# Designing a minibinder for a Sporosarcina regulator of nitrate reduction

How can a small protein cover an oily patch while satisfying the charges around it? That is the problem posed by this site on the regulator of nitrate reduction from Sporosarcina, where leucines, prolines and aromatic rings lie among basic and acidic side chains. Burying nonpolar surface is generally favorable, but burying a charge without a partner is costly.

Target sequence: MKGQQSFNFQSAIEQLRETFQLDFVGLALVDISKKRHELKWRYVSGNLSTRYRRIVLQSGRGVAGLVFKMGKPIMIENVEAQLDPQDLYNHPIVLFEKLKSFGAMPLFQGDHVQGVLLIGYRKSNKMTEETFEQFKQAIGKQFGPFYLKERMKDDVIEQ

Starting 65-residue binder: MTAEERKERLFRLLVEELGYDPEIVREFLERFFGDENDPPTEEEVENTYDFRKEMREAYRARRGR

This is the structural model for those sequences.
């Protein structure tokens, strides 16, 4: 089967949200028609509004943008304690979805980050280092066509 | 309440009640609520204000402000 683009991202994030009782899951992907430094939130589950459609996620801007730039996961256990209220302009998904704890992880295709998966709660201290590690381990090495770690060029995914 | 009145109300709530920087709030409103074909709803105004109020109150309590 040549169904690389047949992976159902929406079903996958809804299953993830249900399995781990997350309040919100969002999947941001590189905009195919735009620069590689910008992502759009393409799939969401548990969202309070449709404002995520207005977000252009830029490399290095906010937690999700930093995950994209660095290729390393970041977890915020307590938004109220760890983020400056003025900086919420740089975290529009956190603002619009009223997230109080969350984790974000990079999605690789080859050696390039091509997306960011964000999972979150509307209560502080519900995403912890322990629970975030459990989520990462449950997802494993792969989320659809993407890997959670950088891969060598020899691991080319059929197009 | 009209879409413009809802935007103006959110501006006043964020700036006058919560003390956010007016230039930052202006940029926020233009960036995310500036499309005349996609104006803020009453619920969005309330949710935005409520969350930013919680964040501002937590910040002030921690910083003694």
């Amino acid at each position: 089967m040549k169904g690389q683009q047949s992976f159902n991202f929406q079903s996958a994030i809804e299953q993830l949200r249900e399995t781990f009782q997350l309040d919100f899951v969002g999947l941001a992907l590189v905009d195919i028609s735009k620069k590689r430094h910008e992502l759009k939130w393409r799939y969401v589950s548990g969202n309070l509004s449709t404002r995520y459609r207005r977000i252009v996620l830029q490399s290095g801007r906010g937690v999700a943008g930093l995950v994209f730039k660095m290729g390393k996961p970041i977890m915020i256990e307590n938004v109220e304690a760890q983020l400056d209220p003025q900086d919420l302009y740089n975290h529009p998904i956190v603002l619009f979805e009223k997230l109080k704890s969350f984790g974000a992880m990079p999605l690789f295709q080859g050696d390039h980050v091509q997306g960011v998966l964000l999972i979150g709660y509307r209560k502080s201290n519900k995403m912890t280092e322990e629970t975030f590690e459990q989520f990462k381990q449950a997802i494993g090495k792969q989320f659809g066509p993407f890997y959670l770690k950088e891969r060598m060029k020899d691991d080319v995914i059929e197009q | 309440m009209t879409a413009e009145e809802r935007k103006e109300r959110l501006f006043r709530l964020l700036v006058e009640e919560l003390g956010y920087d007016p230039e930052i709030v202006r940029e926020f409103l233009e960036r995310f609520f500036g499309d005349e074909n996609d104006p803020p709803t009453e619920e969005e105004v309330e949710n935005t204000y409520d969350f930013r109020k919680e964040m501002r109150e937590a910040y002030r309590a921690r910083r003694g402000r």

All structures here are models, and every effect on binding is predicted by scoring them rather than measured.

The binder meets the target through its second and third helices and nearby loops. In each step, a script makes one or more replacements in the template, meaning the best design so far, and the variant is compared with that template.

## 1. What does R52E do to the starting design?

It is predicted to improve binding, and the variant becomes the template. In helix 3, the arginine rests on target L95, whereas the glutamate lies against target L88. Binder Y20, V25 and F28 also reach that leucine, while binder F51 leaves it and Y20 leaves target P85 and Q86. No new salt bridge appears, so the benefit may come from this repacking, or from making the binder less positive near a site with several basic residues.

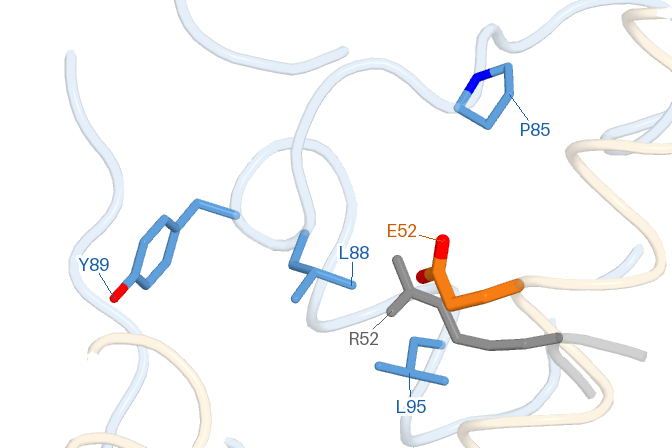
R52E beside target P85, L88, Y89 and L95, with the old side chain gray, the new one orange and the target blue. Only one of the repeated predictions is pictured each time, with dashes for its possible hydrogen bonds; the text goes by what most predictions agree on, which may be fewer bonds.

## 2. How does E44M/E52A compare?

This pair scores far below the template. Both replacements remove an acid from helix 3. M44 still touches target R51 but cannot form the glutamate's salt bridge, and A52 hardly reaches target L88. Binder Y20, V25 and F28 lose that leucine too. Either replacement could be responsible.

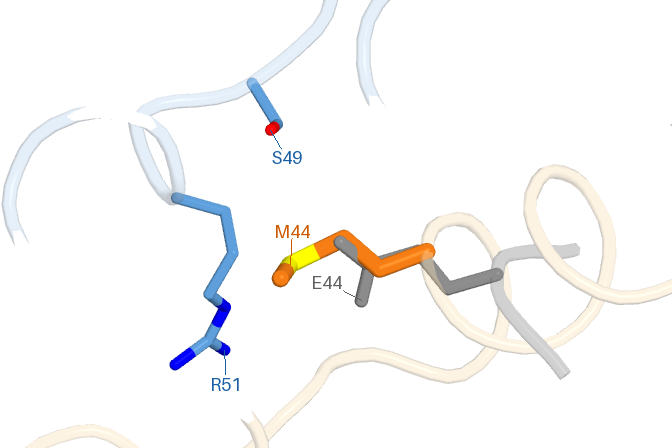
E44M with target S49 and R51.

## 3. What follows from N47D/R56Q/A58V?

These helix 3 replacements are predicted to impair binding greatly. D47 gains a salt bridge to target K98, but binder E43 loses its own to the same lysine. Q56 mostly gives up the arginine's contact with target P85, and V58 meets target E80 as alanine does. A new salt bridge may simply displace an old one, though the cause here remains unresolved.

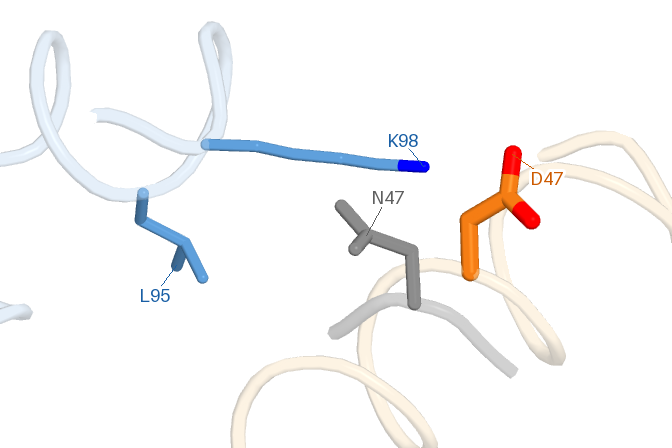
N47D with target L95 and K98.

## 4. What is the effect of Y20F/F51Y/R56M?

The variant scores above the template and takes its place. In helix 3, Y51 keeps the ring's contacts with target V94 and L95, reaches target K98, and hydrogen bonds to the backbone of target L99, presumably through its added hydroxyl. Loop residue F20 extends from target L88 to P85 and Q86, and M56 offers that proline an uncharged neighbor in place of arginine.

Elsewhere, binder N47 gains a hydrogen bond to target K98 and binder D38 a salt bridge to target R54, while binder E43 and R62 lose salt bridges. The credit belongs to the three replacements together.

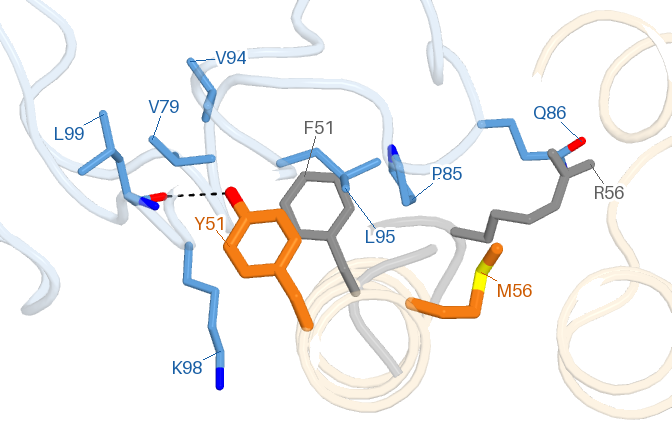
F51Y and R56M with target V79, P85, Q86, V94, L95, K98 and L99.

## 5. Does R65Q make a difference?

It scores about level with the template, which is kept. Neither arginine nor glutamine at the binder's C-terminus makes a lasting contact with the target, which probably explains the indifference.

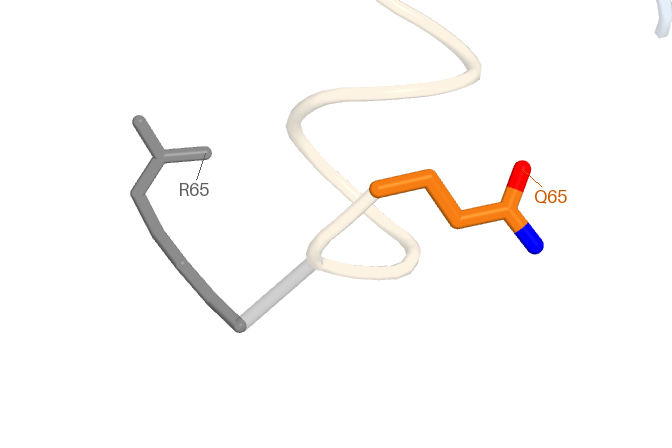
R65Q, with the old binder laid onto the new pose and no target residue near enough to draw.

## 6. How does G19Y/E44Q fare?

A large drop puts it below the template. Q44 can hydrogen bond to target R51, but its neutral amide ends the salt bridge. In the loop, G19 grazes target Q86, while Y19 finds no stable partner. Both variants lacking E44 fare poorly, suggesting that its charge matters, although each carries a second replacement.

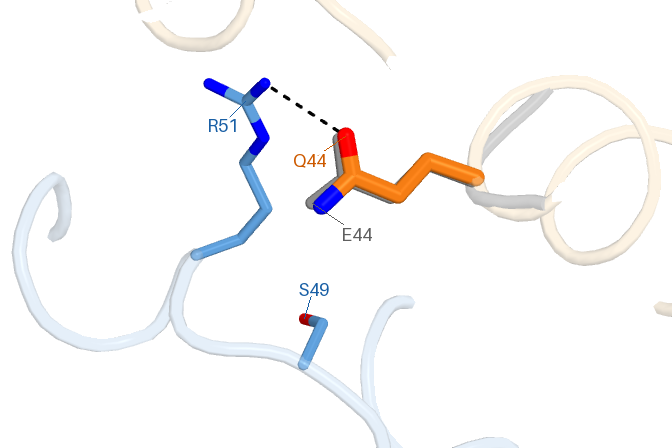
E44Q with target S49 and R51.

## 7. What happens with A58L?

The replacement is predicted to impair binding. Alanine and leucine both meet target E80 from helix 3, so the larger side chain gains no new partner, and binder N47 loses its hydrogen bond to target K98. Extra nonpolar bulk may be unwelcome beside a carboxylate, which would also fit the valine in step 3.

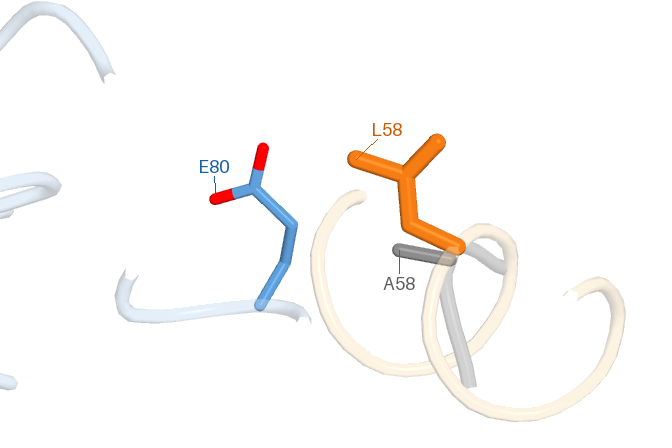
A58L with target E80.

## 8. Where does F33Y/P40R/M55F stand?

It scores far below the template, and the model cannot place the binder reliably. In the template, F33 in helix 2 lies against target R51 and F96, loop residue P40 skims target R51, and M55 in helix 3 covers target V79, E80 and P85. An arginine near another arginine, or a rigid ring replacing flexible methionine, could disturb this fit, but without a dependable pose these remain guesses.

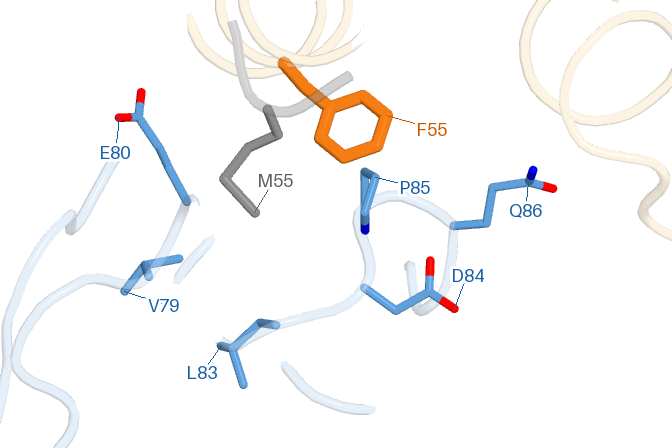
M55F laid onto the earlier design's pose, with target V79, E80, L83, D84, P85 and Q86.

## 9. What does F32Q/M55A bring?

Together they are predicted to impair binding. In helix 2, Q32 keeps the backbone hydrogen bond to target R51 and the contacts with target P92 and F96, but loses the ring's reach to target R54 and I55. A55 retains only target P85. The lost packing plausibly outweighs a new salt bridge between binder E27 and target R61.

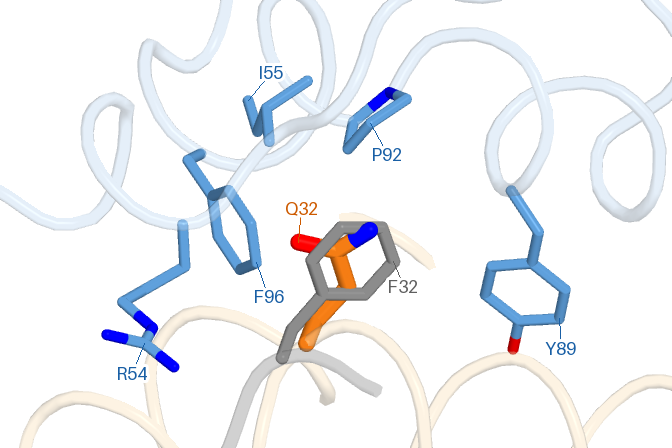
F32Q with target R54, I55, Y89, P92 and F96.

## 10. How does P40L/Y51V/R62L affect the interface?

The predicted impairment of binding is large. V51 still touches target L95 and K98 but loses target V94 and the hydrogen bond to the backbone of target L99. Late in helix 3, L62 stays against target A81 but cannot replace arginine's hydrogen bond to the backbone of target E80. L40, like proline, only skims target R51. The missing hydrogen bonds are likely contributors.

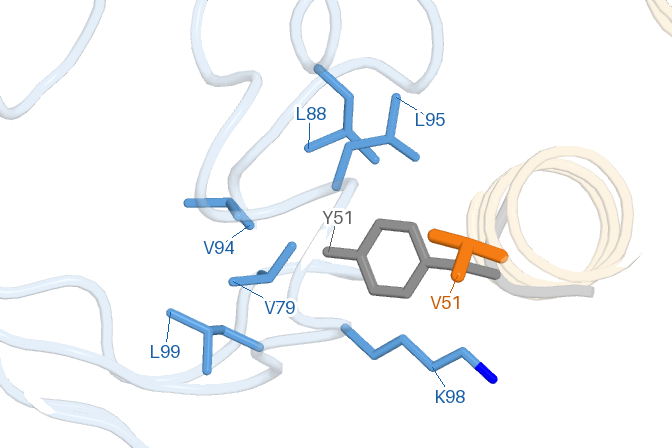
Y51V with target V79, L88, V94, L95, K98 and L99.

## 11. What does M55Q do on its own?

It scores below the template. Glutamine is about as long as methionine and still meets target E80 and P85, but it loses target V79. Alongside the alanine and phenylalanine variants, this suggests that the position suits a long, flexible, nonpolar side chain.

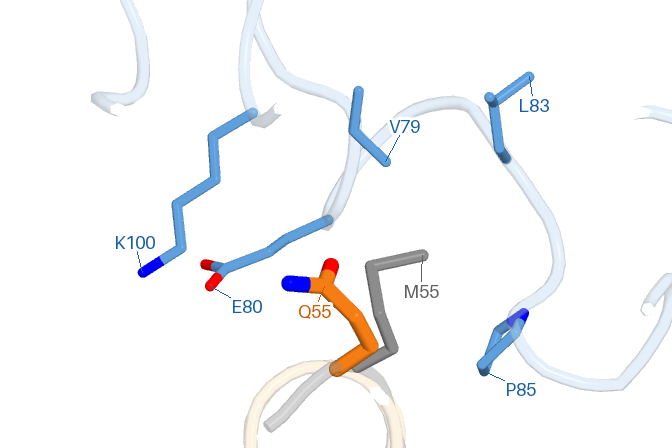
M55Q with target V79, E80, L83, P85 and K100.

## 12. What comes of F28Y/F33I/E52R?

This combination is predicted to impair binding severely. In helix 2, Y28 trades target L88 for Y89 while keeping L95 and F96, and I33 loses target F96. R52 also leaves target L88, though it hydrogen bonds to target Y89 and the backbone of P85. Reversing step 1 may contribute, as may the thinner aromatic packing. Added hydrogen bonds do not guarantee a better design.

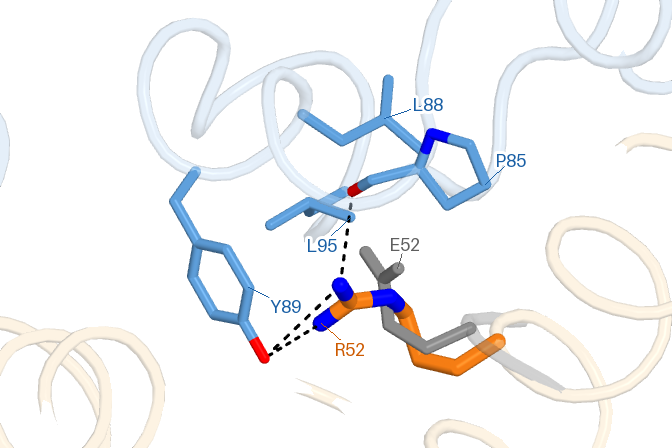
E52R with target P85, L88, Y89 and L95.

## 13. How does N47I compare?

Isoleucine scores below the template's asparagine. Both lie against target K98, but only asparagine can hydrogen bond to it. As a lone replacement, this supports a role for that bond. The aspartate variant in step 3 also fares poorly, so polarity alone may not suffice.

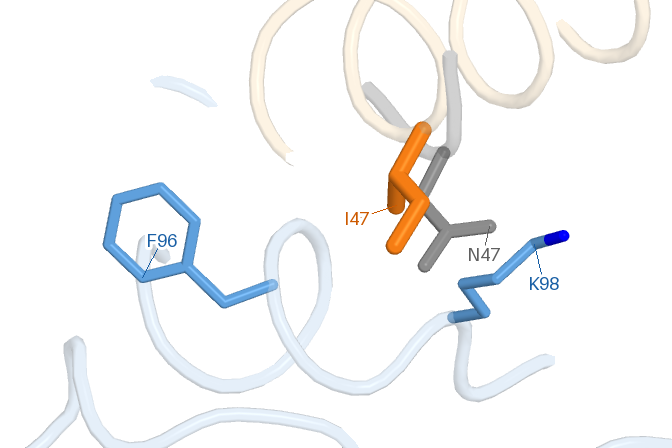
N47I with target F96 and K98.

## 14. What is the result of I24F/Y51W/M56W?

The variant falls far below the template. In helix 2, F24 settles against target Y89, which isoleucine only brushes, and W56 adds target Q86 to its contact with P85. W51 reaches target K100 but loses target V94 and the hydrogen bond to L99, while binder N47 leaves target K98. The larger rings may gain surface at the expense of a precise fit.

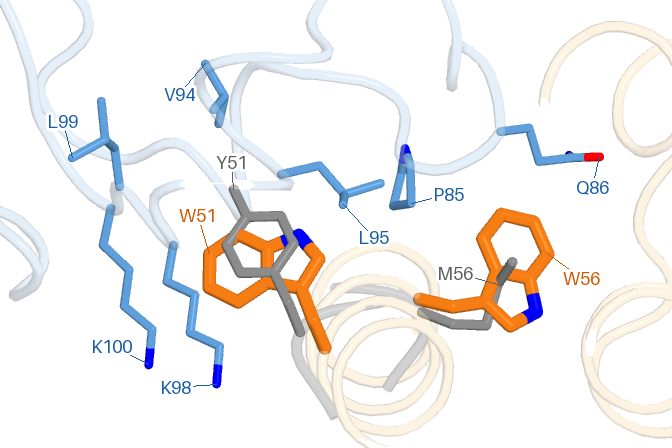
Y51W and M56W with target P85, Q86, V94, L95, K98, L99 and K100.

## 15. How does E27H/F32S/E44R turn out?

It scores far below the template, with no trustworthy binding pose. In the template, E27 in helix 2 touches target Y89, F32 spans target R54, I55, P92 and F96, and E44 pairs with target R51. Serine is too small to cover the same area, and R44 would face a like charge. Both are plausible causes, and the histidine's part is unknown.

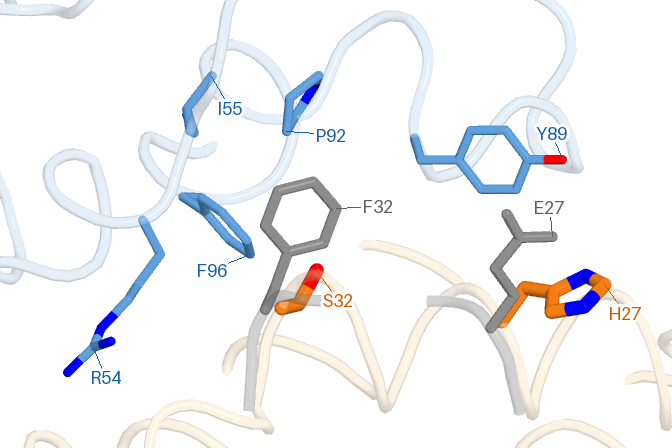
F32S and E27H laid onto the earlier design's pose, with target R54, I55, Y89, P92 and F96.

## 16. What does D38V/E52N do?

The pair is predicted to impair binding. In the loop before helix 3, V38 keeps the backbone hydrogen bond to target R51 but loses aspartate's salt bridges to target R51 and R54. Binder D35 also parts from target R54, and N52 largely withdraws from target L88 and L95. Leaving the arginines with fewer acidic partners probably contributes.

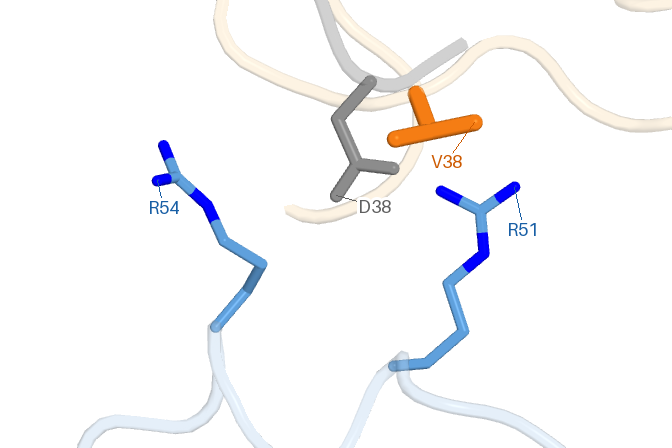
D38V with target R51 and R54.

## 17. Where does I24Y/F33L land?

It scores below the template. Y24 engages far more than isoleucine does, lying against target L88 and Y89 and hydrogen bonding to target D87 and the backbone of Y89. However, L33 loses target F96, binder D38 separates from target R54, and binder N47 loses its hydrogen bond. As in step 12, an aliphatic residue at position 33 misses target F96, which may offset gains elsewhere.

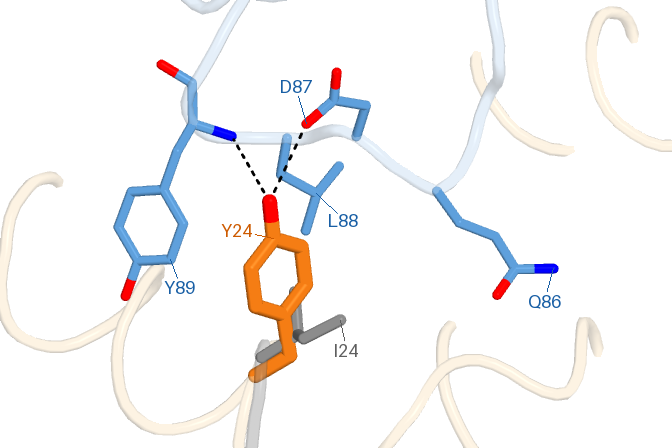
I24Y with target Q86, D87, L88 and Y89.

## 18. What is the effect of G19S/T48L?

Predicted binding is essentially unchanged, so the template stays. S19 makes no lasting contact, losing glycine's faint one with target Q86. In helix 3, L48 adds target F96 to threonine's contact with L95, and binder R62 gains a salt bridge to target D84. The contacts do not explain why these additions bring no net gain.

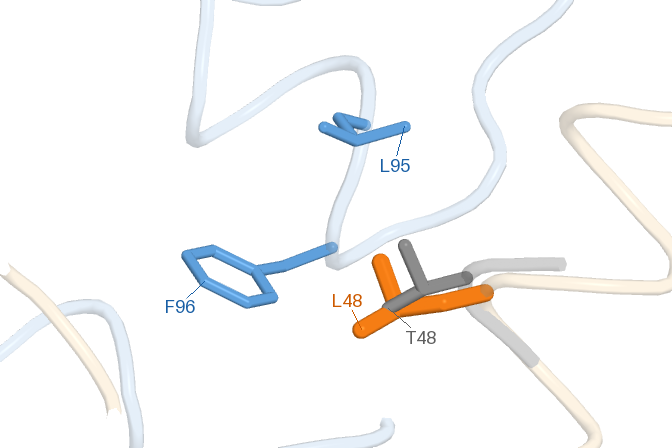
T48L with target L95 and F96.

## 19. How does I24L/T48I fare?

It is predicted to improve binding and becomes the template. L24 rests against target Y89, which isoleucine only brushes, and I48 moves from threonine's partner, target L95, to F96. Binder Y51 also reaches target K100, and binder R62 pairs with target D84, although that bridge also forms in step 18 without a net gain. Modest nonpolar side chains seem to suit these two target rings, but neither replacement is tested alone.

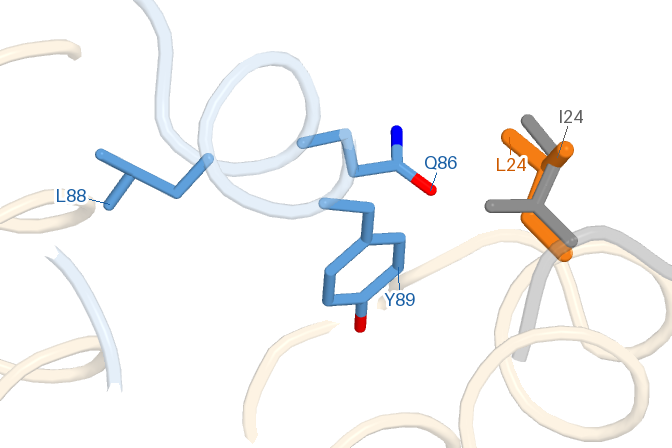
I24L with target Q86, L88 and Y89.

## The final design

The design from step 19 is the best overall. It carries Y20F/I24L/T48I/F51Y/R52E/R56M, scores far above the starting design, and has a confidently modelled interface.

Final sequence: MTAEERKERLFRLLVEELGFDPELVREFLERFFGDENDPPTEEEVENIYDYEKEMMEAYRARRGR

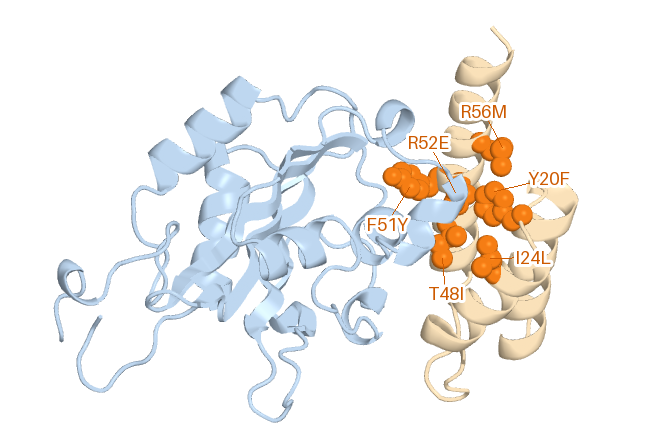
The final complex, with the target pale blue, the binder pale orange and side chains that differ from the start as orange spheres.

## What this target wants from a binder

The predictions favor a nonpolar center, with binder F28, F32 and F33 gathered around target F96 and I48 beside them. Binder F20 and L24 cover target Y89, and flexible methionines at 55 and 56 meet target P85. Tyrosine appears to suit position 51 because it combines packing on target L95 with a hydrogen bond to the backbone of target L99.

Around that center, the predictions favor acids at binder positions 35, 38 and 44 facing target R51 and R54, asparagine at 47 for target K98, and arginine at 62 for target D84 and the backbone of E80. Glutamate is preferred to arginine at 52.

Designs score lower when they remove those acids, shrink the central rings, put large aromatics at 24, or depart from Y51, M55, N47 or the small A58. The evidence is most direct for the lone replacements at 47, 52, 55 and 58, while the other preferences are inferred from combined replacements and modelled contacts.